# Fitting a minibinder to a streptococcal DUF1934 protein

The binder covered a surface built mainly from the β-strands of a DUF1934 domain-containing protein from Streptococcus. Aromatic and aliphatic side chains shared this surface with polar and charged ones, and neighbouring loops extended it.

Target sequence: MKIEITNEISSDGQLEKIKEVRDCQVYEKGDFSYLLYYNDENEKVIIKSNQSQMMMTRFSKPKTIMTFIAGQPQSFVIPTPLGLQQFQIDTHDYDFNLDDRTITLNYCLLQADGKETFATYRLEIKWYSDEQ

Starting binder: QEYIDFDILGAQLLEMEPGKVIVRAKVRIKGRVEVKDFEIIKKGNEYYLKDLKSKKIYRTSEKDADKLIDYALVYKYFGKRKIPKN

Predicted starting complex, target first:
């Protein structure tokens, strides 16, 4: 299986598009799909998703968990040597289509107090077999 | 140590370990855009930036130290353009 991740990033009037294609493993349990791949830093990433939410766990040091729920801002917290750094992830349009094997969402990344936006993202995740 | 007078335009995380954080910062100093590698140092309530090329140590505010870290973390975990070295 292959995973294709397209990330359109808008900040300061600039648009950047980043595309990543990796080998992945796919697992279904209950109403969740699990996508396991290794990113360009060779860190394991697990994307757990269903019709209402996506949870991305990145096995970095420290391990991080990003949660995306449309209409429900989520905290993202990273411990650092200088203290805990906190962000808000405000997800707008979330679509999970198992038949098309596609996840799409739009989100804003904000400061912890929700007053300033760092960037706006359009994330598209596709997974597919490269064989017959 | 003197306070650094700069505008922070962006940052990339170079290293983060217990007790150590290094960023590559894009900054504006006296109207000129520069790229500097800083170790960010917290001692109690005081914050410092060590320029790794010149070895100079500057004082900075909590706000600016947090801004550098926030930019670097956003770059690593959410993606943004890389900051070229010098």
């Amino acid at each position: 299986m292959k995973i294709e991740i397209t990330n359109e990033i808008s900040s300061d009037g600039q648009l950047e598009k980043i595309k990543e294609v990796r080998d992945c493993q796919v697992y279904e349990k209950g109403d969740f799909s699990y996508l396991l791949y290794y990113n360009d830093e060779n860190e394991k990433v697990i994307i757990k998703s269903n019709q209402s939410q996506m949870m991305m766990t990145r096995f970095s040091k420290p391990k991080t968990i990003m949660t995306f729920i449309a209409g429900q801002p989520q905290s993202f917290v990273i411990p650092t040597p200088l203290g805990l750094q906190q962000f808000q992830i405000d997800t707008h349009d979330y679509d999970f289509n198992l038949d098309d094997r596609t996840i799409t969402l739009n989100y804003c990344l904000l400061q912890a107090d929700g007053k300033e936006t760092f960037a706006t993202y359009r994330l598209e995740i596709k997974w597919y077999s490269d064989e017959q | 140590q003197e306070y650094i007078d700069f505008d922070i335009l962006g940052a990339q995380l170079l290293e983060m370990e217990p007790g150590k954080v290094i960023v590559r910062a894009k900054v504006r100093i006296k109207g000129r855009v520069e790229v500097k590698d800083f170790e960010i140092i917290k001692k109690g309530n005081e914050y410092y930036l060590k320029d790794l090329k010149s070895k100079k140590i500057y004082r900075t505010s909590e706000k600016d130290a947090d801004k550098l870290i926030d930019y670097a973390l956003v770059y690593k975990y959410f993606g943004k353009r890389k900051i070229p070295k010098n």

All structures and outcomes here were computed predictions, and no affinity was measured.

The binder presented a helix, including Ile69 to Tyr77, and a following loop that began at Phe78. Its strands met the target loop from Thr80 to Leu82. Every replacement was made in the binder, and each mutant was compared with the template, meaning the best design up to that point.

## 1. Position 77

Changing tyrosine 77 to methionine was predicted to impair binding. On the helix, tyrosine had rested against the target's Arg58, Thr64, Phe76 and Ile78. Methionine kept most of these neighbours but exchanged packing against Arg58 for a backbone hydrogen bond. A flexible chain probably covered this patch less well than a broad ring.

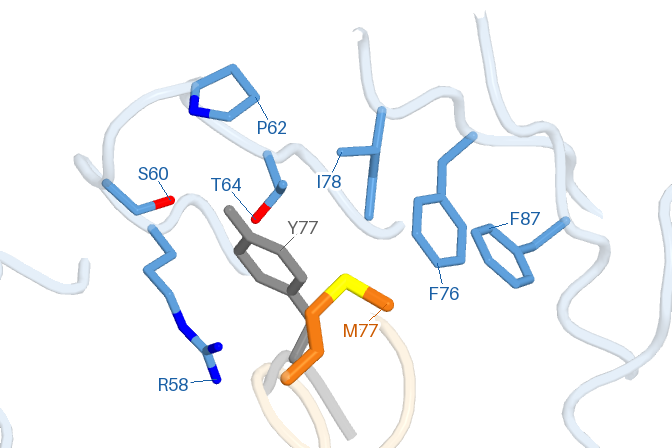
Tyrosine 77 to methionine near target Arg58, Thr64, Phe76 and Ile78, with the old side chain gray, the new one orange and target residues blue. Throughout, dashed lines are the polar contacts of just the one model drawn; a bond that most other predictions lack is treated as absent in the text.

## 2. Positions 40 and 81

Isoleucine 40 to tyrosine, with arginine 81 to histidine, impaired predicted binding. Strand position 40 still touched target Leu82. In the loop, histidine reached target Ile9 but offered Glu16 a hydrogen bond in place of a salt bridge. Other contacts lapsed, including the bond from binder Lys80 to target Ser11. Lost charge pairing may have contributed, though neither replacement was tested alone.

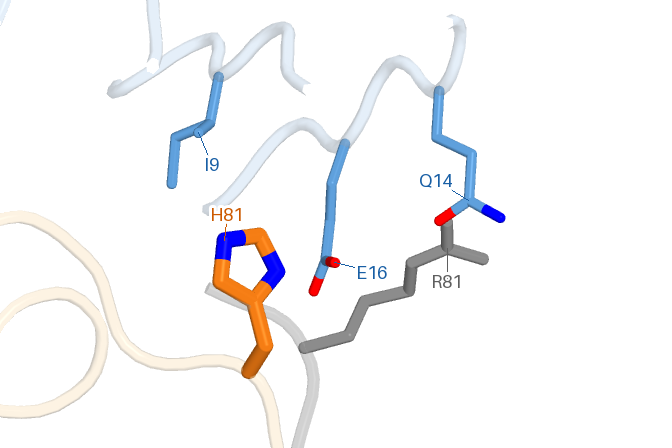
Arginine 81 to histidine beside target Ile9, Gln14 and Glu16.

## 3. Position 73

The leucine 73 to tyrosine mutant was expected to bind less well. This helix position kept target Ile78 and gained Thr80, but left Gln85 and Phe87. Binder Lys76 also lost its salt bridge to target Glu43. The longer, rigid side chain apparently could not settle where leucine had.

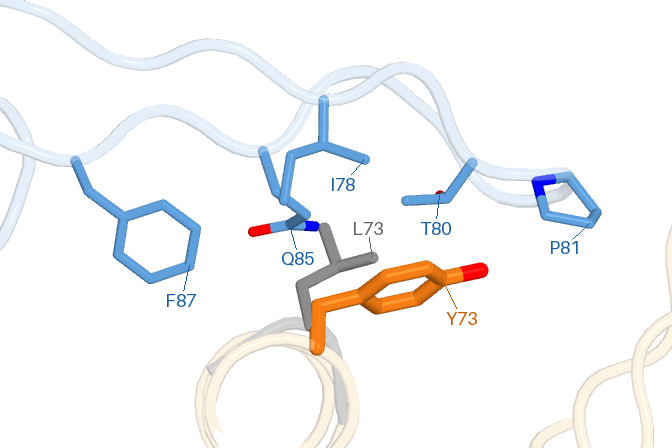
Leucine 73 to tyrosine among target Ile78, Thr80, Gln85 and Phe87.

## 4. Position 78

Modelled binding fell sharply on changing phenylalanine 78 to methionine. The ring had occupied a hydrophobic pocket formed by target Met66, Phe76, Ile89, Tyr107, Leu109 and Tyr121. Methionine preserved the backbone hydrogen bond to target Asn7 but no longer reached Ile89, suggesting incomplete filling. The salt bridge to target Glu43 also disappeared.

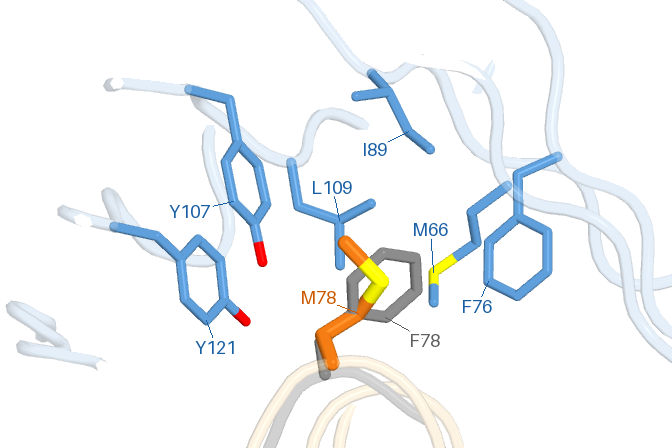
Phenylalanine 78 to methionine amid target Met66, Phe76, Ile89 and Tyr107.

## 5. Positions 77 and 80

Tyrosine 77 to isoleucine and lysine 80 to methionine together greatly impaired predicted binding. Isoleucine gave up target Arg58 and Thr64 for Met66, while loop position 80 traded its hydrogen bond to target Ser11 for contact with Ile9. Binder Phe78 lost touch with target Ile89, so the pair may have disturbed the pocket as well.

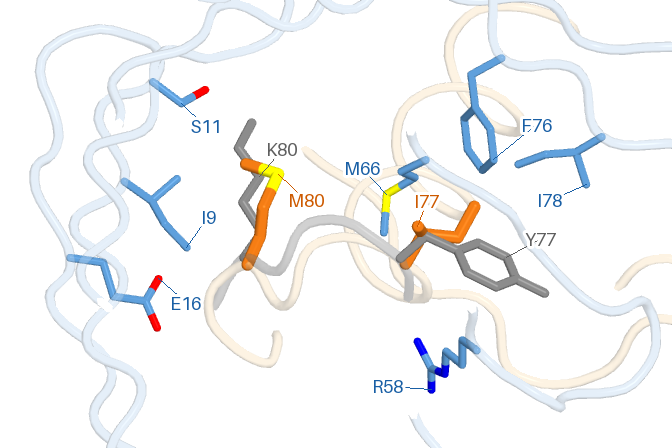
Tyrosine 77 to isoleucine and lysine 80 to methionine, with target Ile9, Ser11, Arg58 and Met66.

## 6. Positions 40, 70 and 81

A mutant combining isoleucine 40 to tryptophan, aspartate 70 to asparagine and arginine 81 to asparagine had weaker computed binding. Tryptophan stayed against target Leu82. Helix position 70 lost target Gln85 and Phe118, and position 81 retained only its backbone hydrogen bond to target Glu16. Diminished polar contact was a plausible cause, but no single replacement could be blamed.

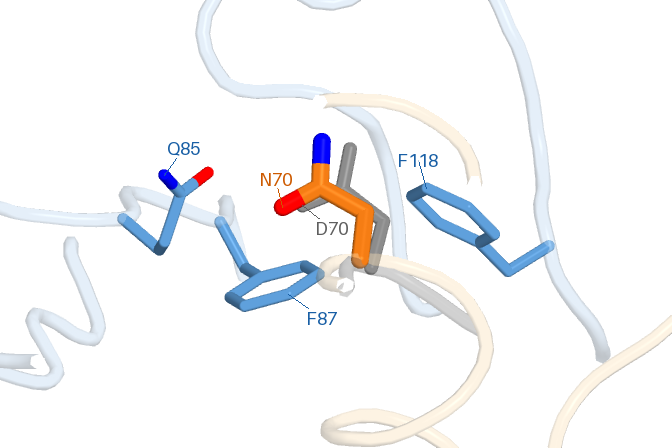
Aspartate 70 to asparagine near target Gln85, Phe87 and Phe118.

## 7. Position 70

Changing aspartate 70 to glutamine was predicted to improve binding, and this mutant succeeded the starting design as template. Glutamine kept the hydrogen bond to target Gln85 and the contacts with Phe87 and Phe118. Elsewhere, binder Asp66 and Tyr77 gained hydrogen bonds to target Gln85 and Ser60, respectively, and binder Ile69 reached target Thr80. The longer, neutral side chain may have let the helix settle more favorably.

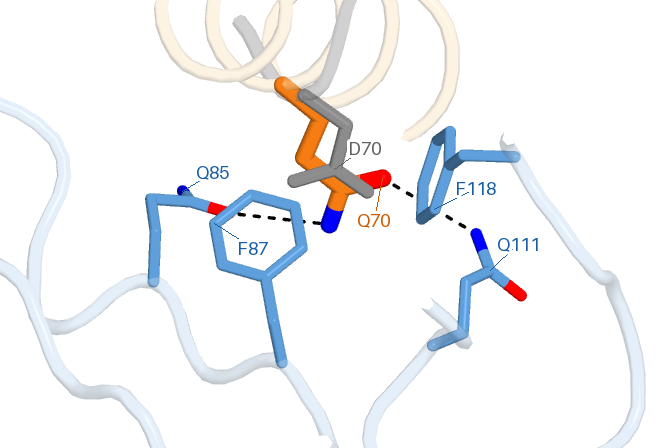
Aspartate 70 to glutamine beside target Gln85, Phe87, Gln111 and Phe118.

## 8. Position 47

Tyrosine 47 to tryptophan left predicted binding essentially unchanged, and the template stood. From its strand, the larger ring leaned on target Leu82, which tyrosine had only grazed. Losses elsewhere perhaps offset this, including contact between binder Lys42 and the same leucine, and the salt bridge from binder Lys76 to target Glu41.

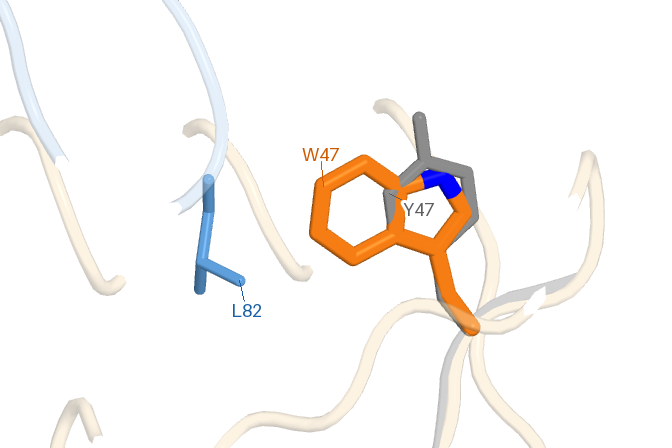
Tyrosine 47 to tryptophan beside target Leu82, with the old binder superimposed on the new pose.

## 9. Positions 18 and 21

Proline 18 to aspartate, with valine 21 to phenylalanine, improved predicted binding, and both entered the template. Loop position 18 made no lasting target contact in either form. Strand position 21 moved from target Pro81 to Thr80 and Leu82. Better coverage of that loop may have helped, although some contacts elsewhere lapsed and an indirect effect of the aspartate remained possible.

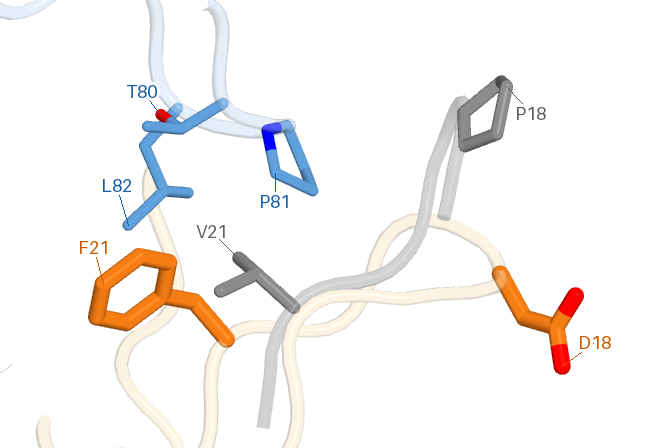
Valine 21 to phenylalanine and proline 18 to aspartate, with target Thr80, Pro81 and Leu82.

## 10. Positions 70, 78 and 81

Together, glutamine 70 to phenylalanine, phenylalanine 78 to tyrosine and arginine 81 to lysine severely impaired modelled binding. Position 70 gained nonpolar contacts but forfeited hydrogen bonds to target Gln85 and Gln111. Tyrosine lost target Ile89, Tyr107 and Tyr121, possibly because its hydroxyl suited the pocket poorly. Lysine stayed against target Glu16, and new polar links from the helix to target Asp12 did not rescue the combination.

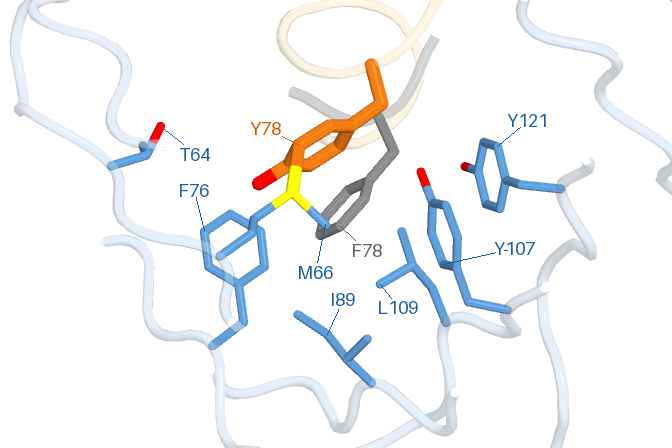
Phenylalanine 78 to tyrosine among target Met66, Ile89, Tyr107 and Tyr121.

## 11. Position 73

The replacement of leucine 73 by phenylalanine caused a large loss of predicted binding. The ring retained target Ile78, Thr80, Gln85 and Phe87, while binder Lys76 lost its bridge to target Glu43. The contacts hardly explained so large an effect, but the earlier tyrosine result also suggested a poor fit for rings here.

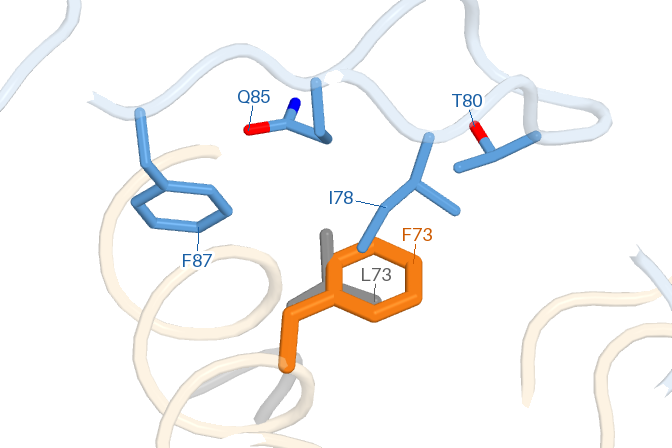
Leucine 73 to phenylalanine near target Ile78, Thr80, Gln85 and Phe87.

## 12. Positions 42, 71 and 77

Combining lysine 42 to glutamate, tyrosine 71 to glutamate and tyrosine 77 to proline was predicted to impair binding greatly. Of these positions, only 77 had been firmly engaged in the template. The mutant could not be placed reliably on the target, leaving its contacts unknown. Proline, which lacks a backbone amide hydrogen, may have disrupted the helix.

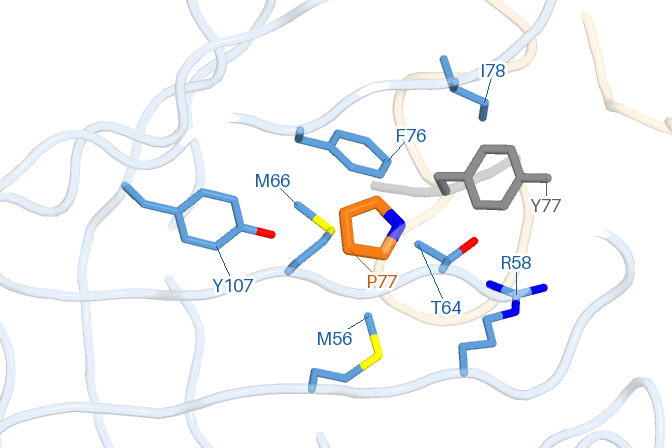
Tyrosine 77 to proline, with target Arg58, Thr64, Phe76 and Ile78.

## 13. Position 76

Computed binding weakened on changing lysine 76 to aspartate. From the helix, lysine had bridged target Glu41 and Glu43 despite lying near the positive Arg58. Aspartate paired with that arginine instead and kept the backbone hydrogen bond to it. The acidic pair seemed to matter more than relief of the like-charge approach.

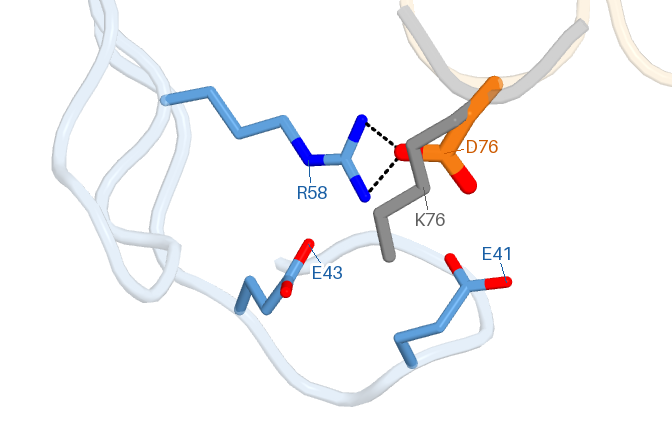
Lysine 76 to aspartate beside target Glu41, Glu43 and Arg58.

## 14. Positions 47, 66 and 74

A mutant combining tyrosine 47 to tryptophan, aspartate 66 to glutamine and valine 74 to isoleucine had stronger computed binding and became the template. Tryptophan engaged target Leu82. On the helix, the new glutamine hydrogen-bonded to target Gln85, and isoleucine kept valine's target partners, Phe87, Leu109 and Phe118. Binder Gln70 lost its bond to target Gln111. Tryptophan alone had been neutral on an earlier template, hinting at a role for the helix replacements without isolating either.

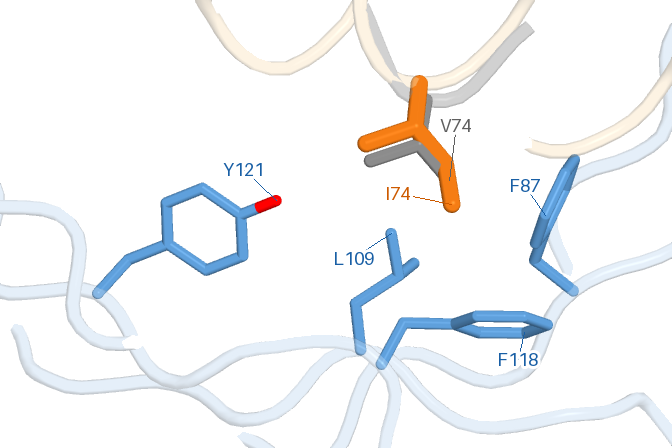
Valine 74 to isoleucine among target Phe87, Leu109, Phe118 and Tyr121.

## 15. Position 77

Tyrosine 77 to arginine sharply impaired predicted binding. The ring's packing vanished, and a positive charge now lay near target Arg58, albeit with a backbone hydrogen bond to it. Binder Phe78 also withdrew from target Ile89, and the bridge to target Glu43 broke. Repulsion probably compounded the loss of nonpolar contact.

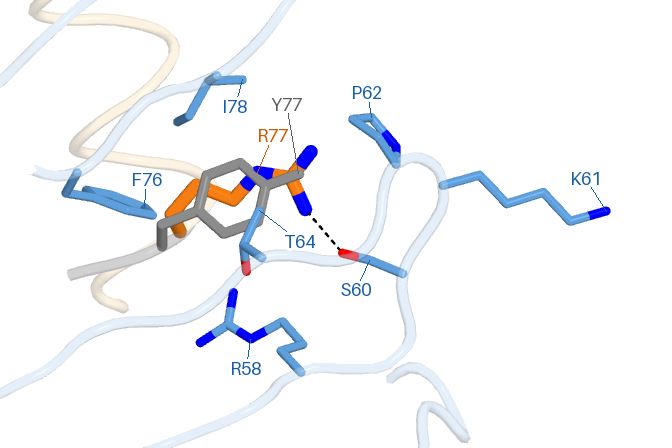
Tyrosine 77 to arginine near target Arg58, Thr64, Phe76 and Ile78.

## 16. Positions 19, 70 and 74

With glycine 19 to asparagine, glutamine 70 to aspartate and isoleucine 74 to proline, modelled binding was far weaker. Loop position 19 still only brushed target Pro81, while position 70 loosened its hold on target Phe87 and Phe118. Proline kept isoleucine's neighbours but may have strained the helix, and the aspartate reversed an earlier favorable replacement.

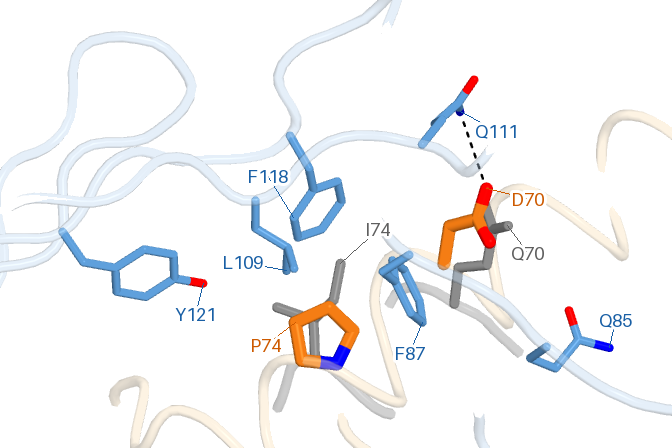
Isoleucine 74 to proline and glutamine 70 to aspartate, with target Gln85, Phe87, Leu109 and Phe118.

## 17. Position 74

Changing isoleucine 74 to phenylalanine was expected to impair binding severely. The ring still met target Phe87, Leu109 and Phe118, but binder Gln70 parted from target Phe87, and binder Phe78 from target Ile89. The extra bulk may have propped these neighbours away from the surface.

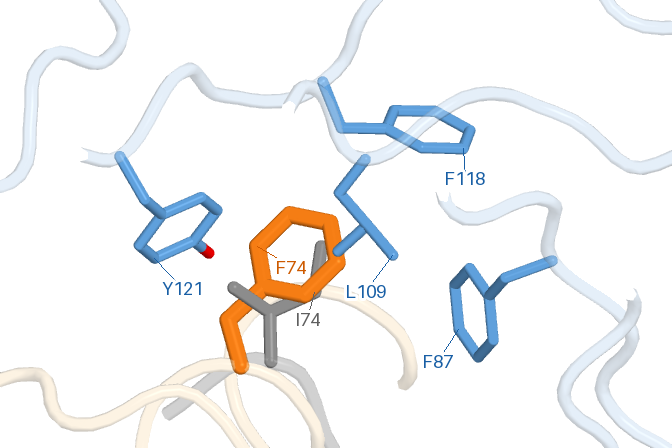
Isoleucine 74 to phenylalanine among target Phe87, Leu109, Phe118 and Tyr121.

## 18. Positions 70, 73 and 74

Glutamine 70 to methionine, leucine 73 to valine and isoleucine 74 to leucine together produced a steep fall in predicted binding. Each position kept its target partners, although binder Gln66 lost its hydrogen bond to target Gln85. The contacts explained little, and altered side-chain length and branching may have spoiled the fit.

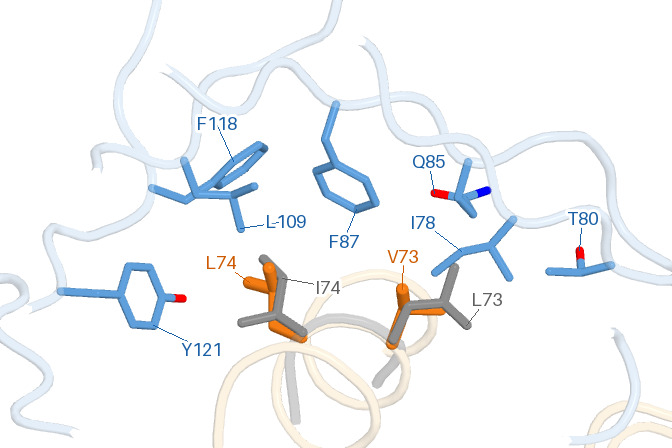
Leucine 73 to valine and isoleucine 74 to leucine, with target Ile78, Gln85, Phe87 and Phe118.

## The resulting design and the target's preferences

Mutant 14 was the best overall, with a confidently modelled interface and far better predicted binding than the start. It carried the replacements Asp18, Phe21, Trp47, Gln66, Gln70 and Ile74.

Final binder: QEYIDFDILGAQLLEMEDGKFIVRAKVRIKGRVEVKDFEIIKKGNEWYLKDLKSKKIYRTSEKDAQKLIQYALIYKYFGKRKIPKN

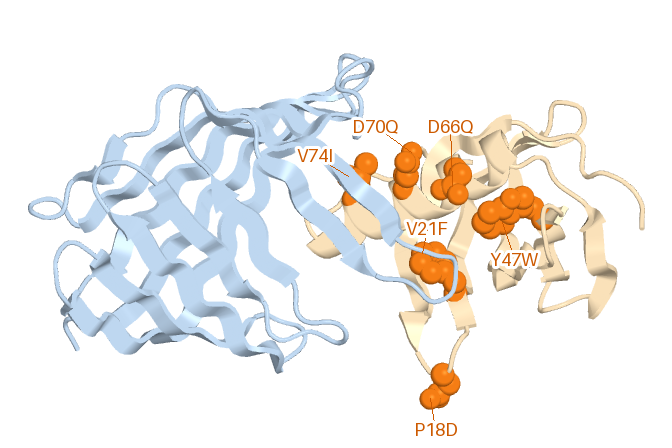
The final complex, with the target pale blue, the binder pale orange and side chains that differ from the start as orange spheres.

The predictions favored a closely fitted hydrophobic core on the binder: phenylalanine at 78 to fill the pocket as far as target Ile89, tyrosine at 77 across target Arg58, Thr64, Phe76 and Ile78, and leucine at 73 with isoleucine or valine at 74 against target Phe87. Around it, they favored glutamine at 70 and a positive lysine at 76 facing target Glu41 and Glu43. Aromatic residues at 21 and 47 beside target Leu82, and glutamine at 66 bonding to target Gln85, were supported only in combinations.

The predictions disfavored rings at 73 or 74, a negative charge at 76, and every tested departure from Tyr77 or Phe78. Mutants with proline in the helix also fared badly, though each carried other replacements. On this surface, the shape of a side chain appeared to count as much as its hydrophobicity.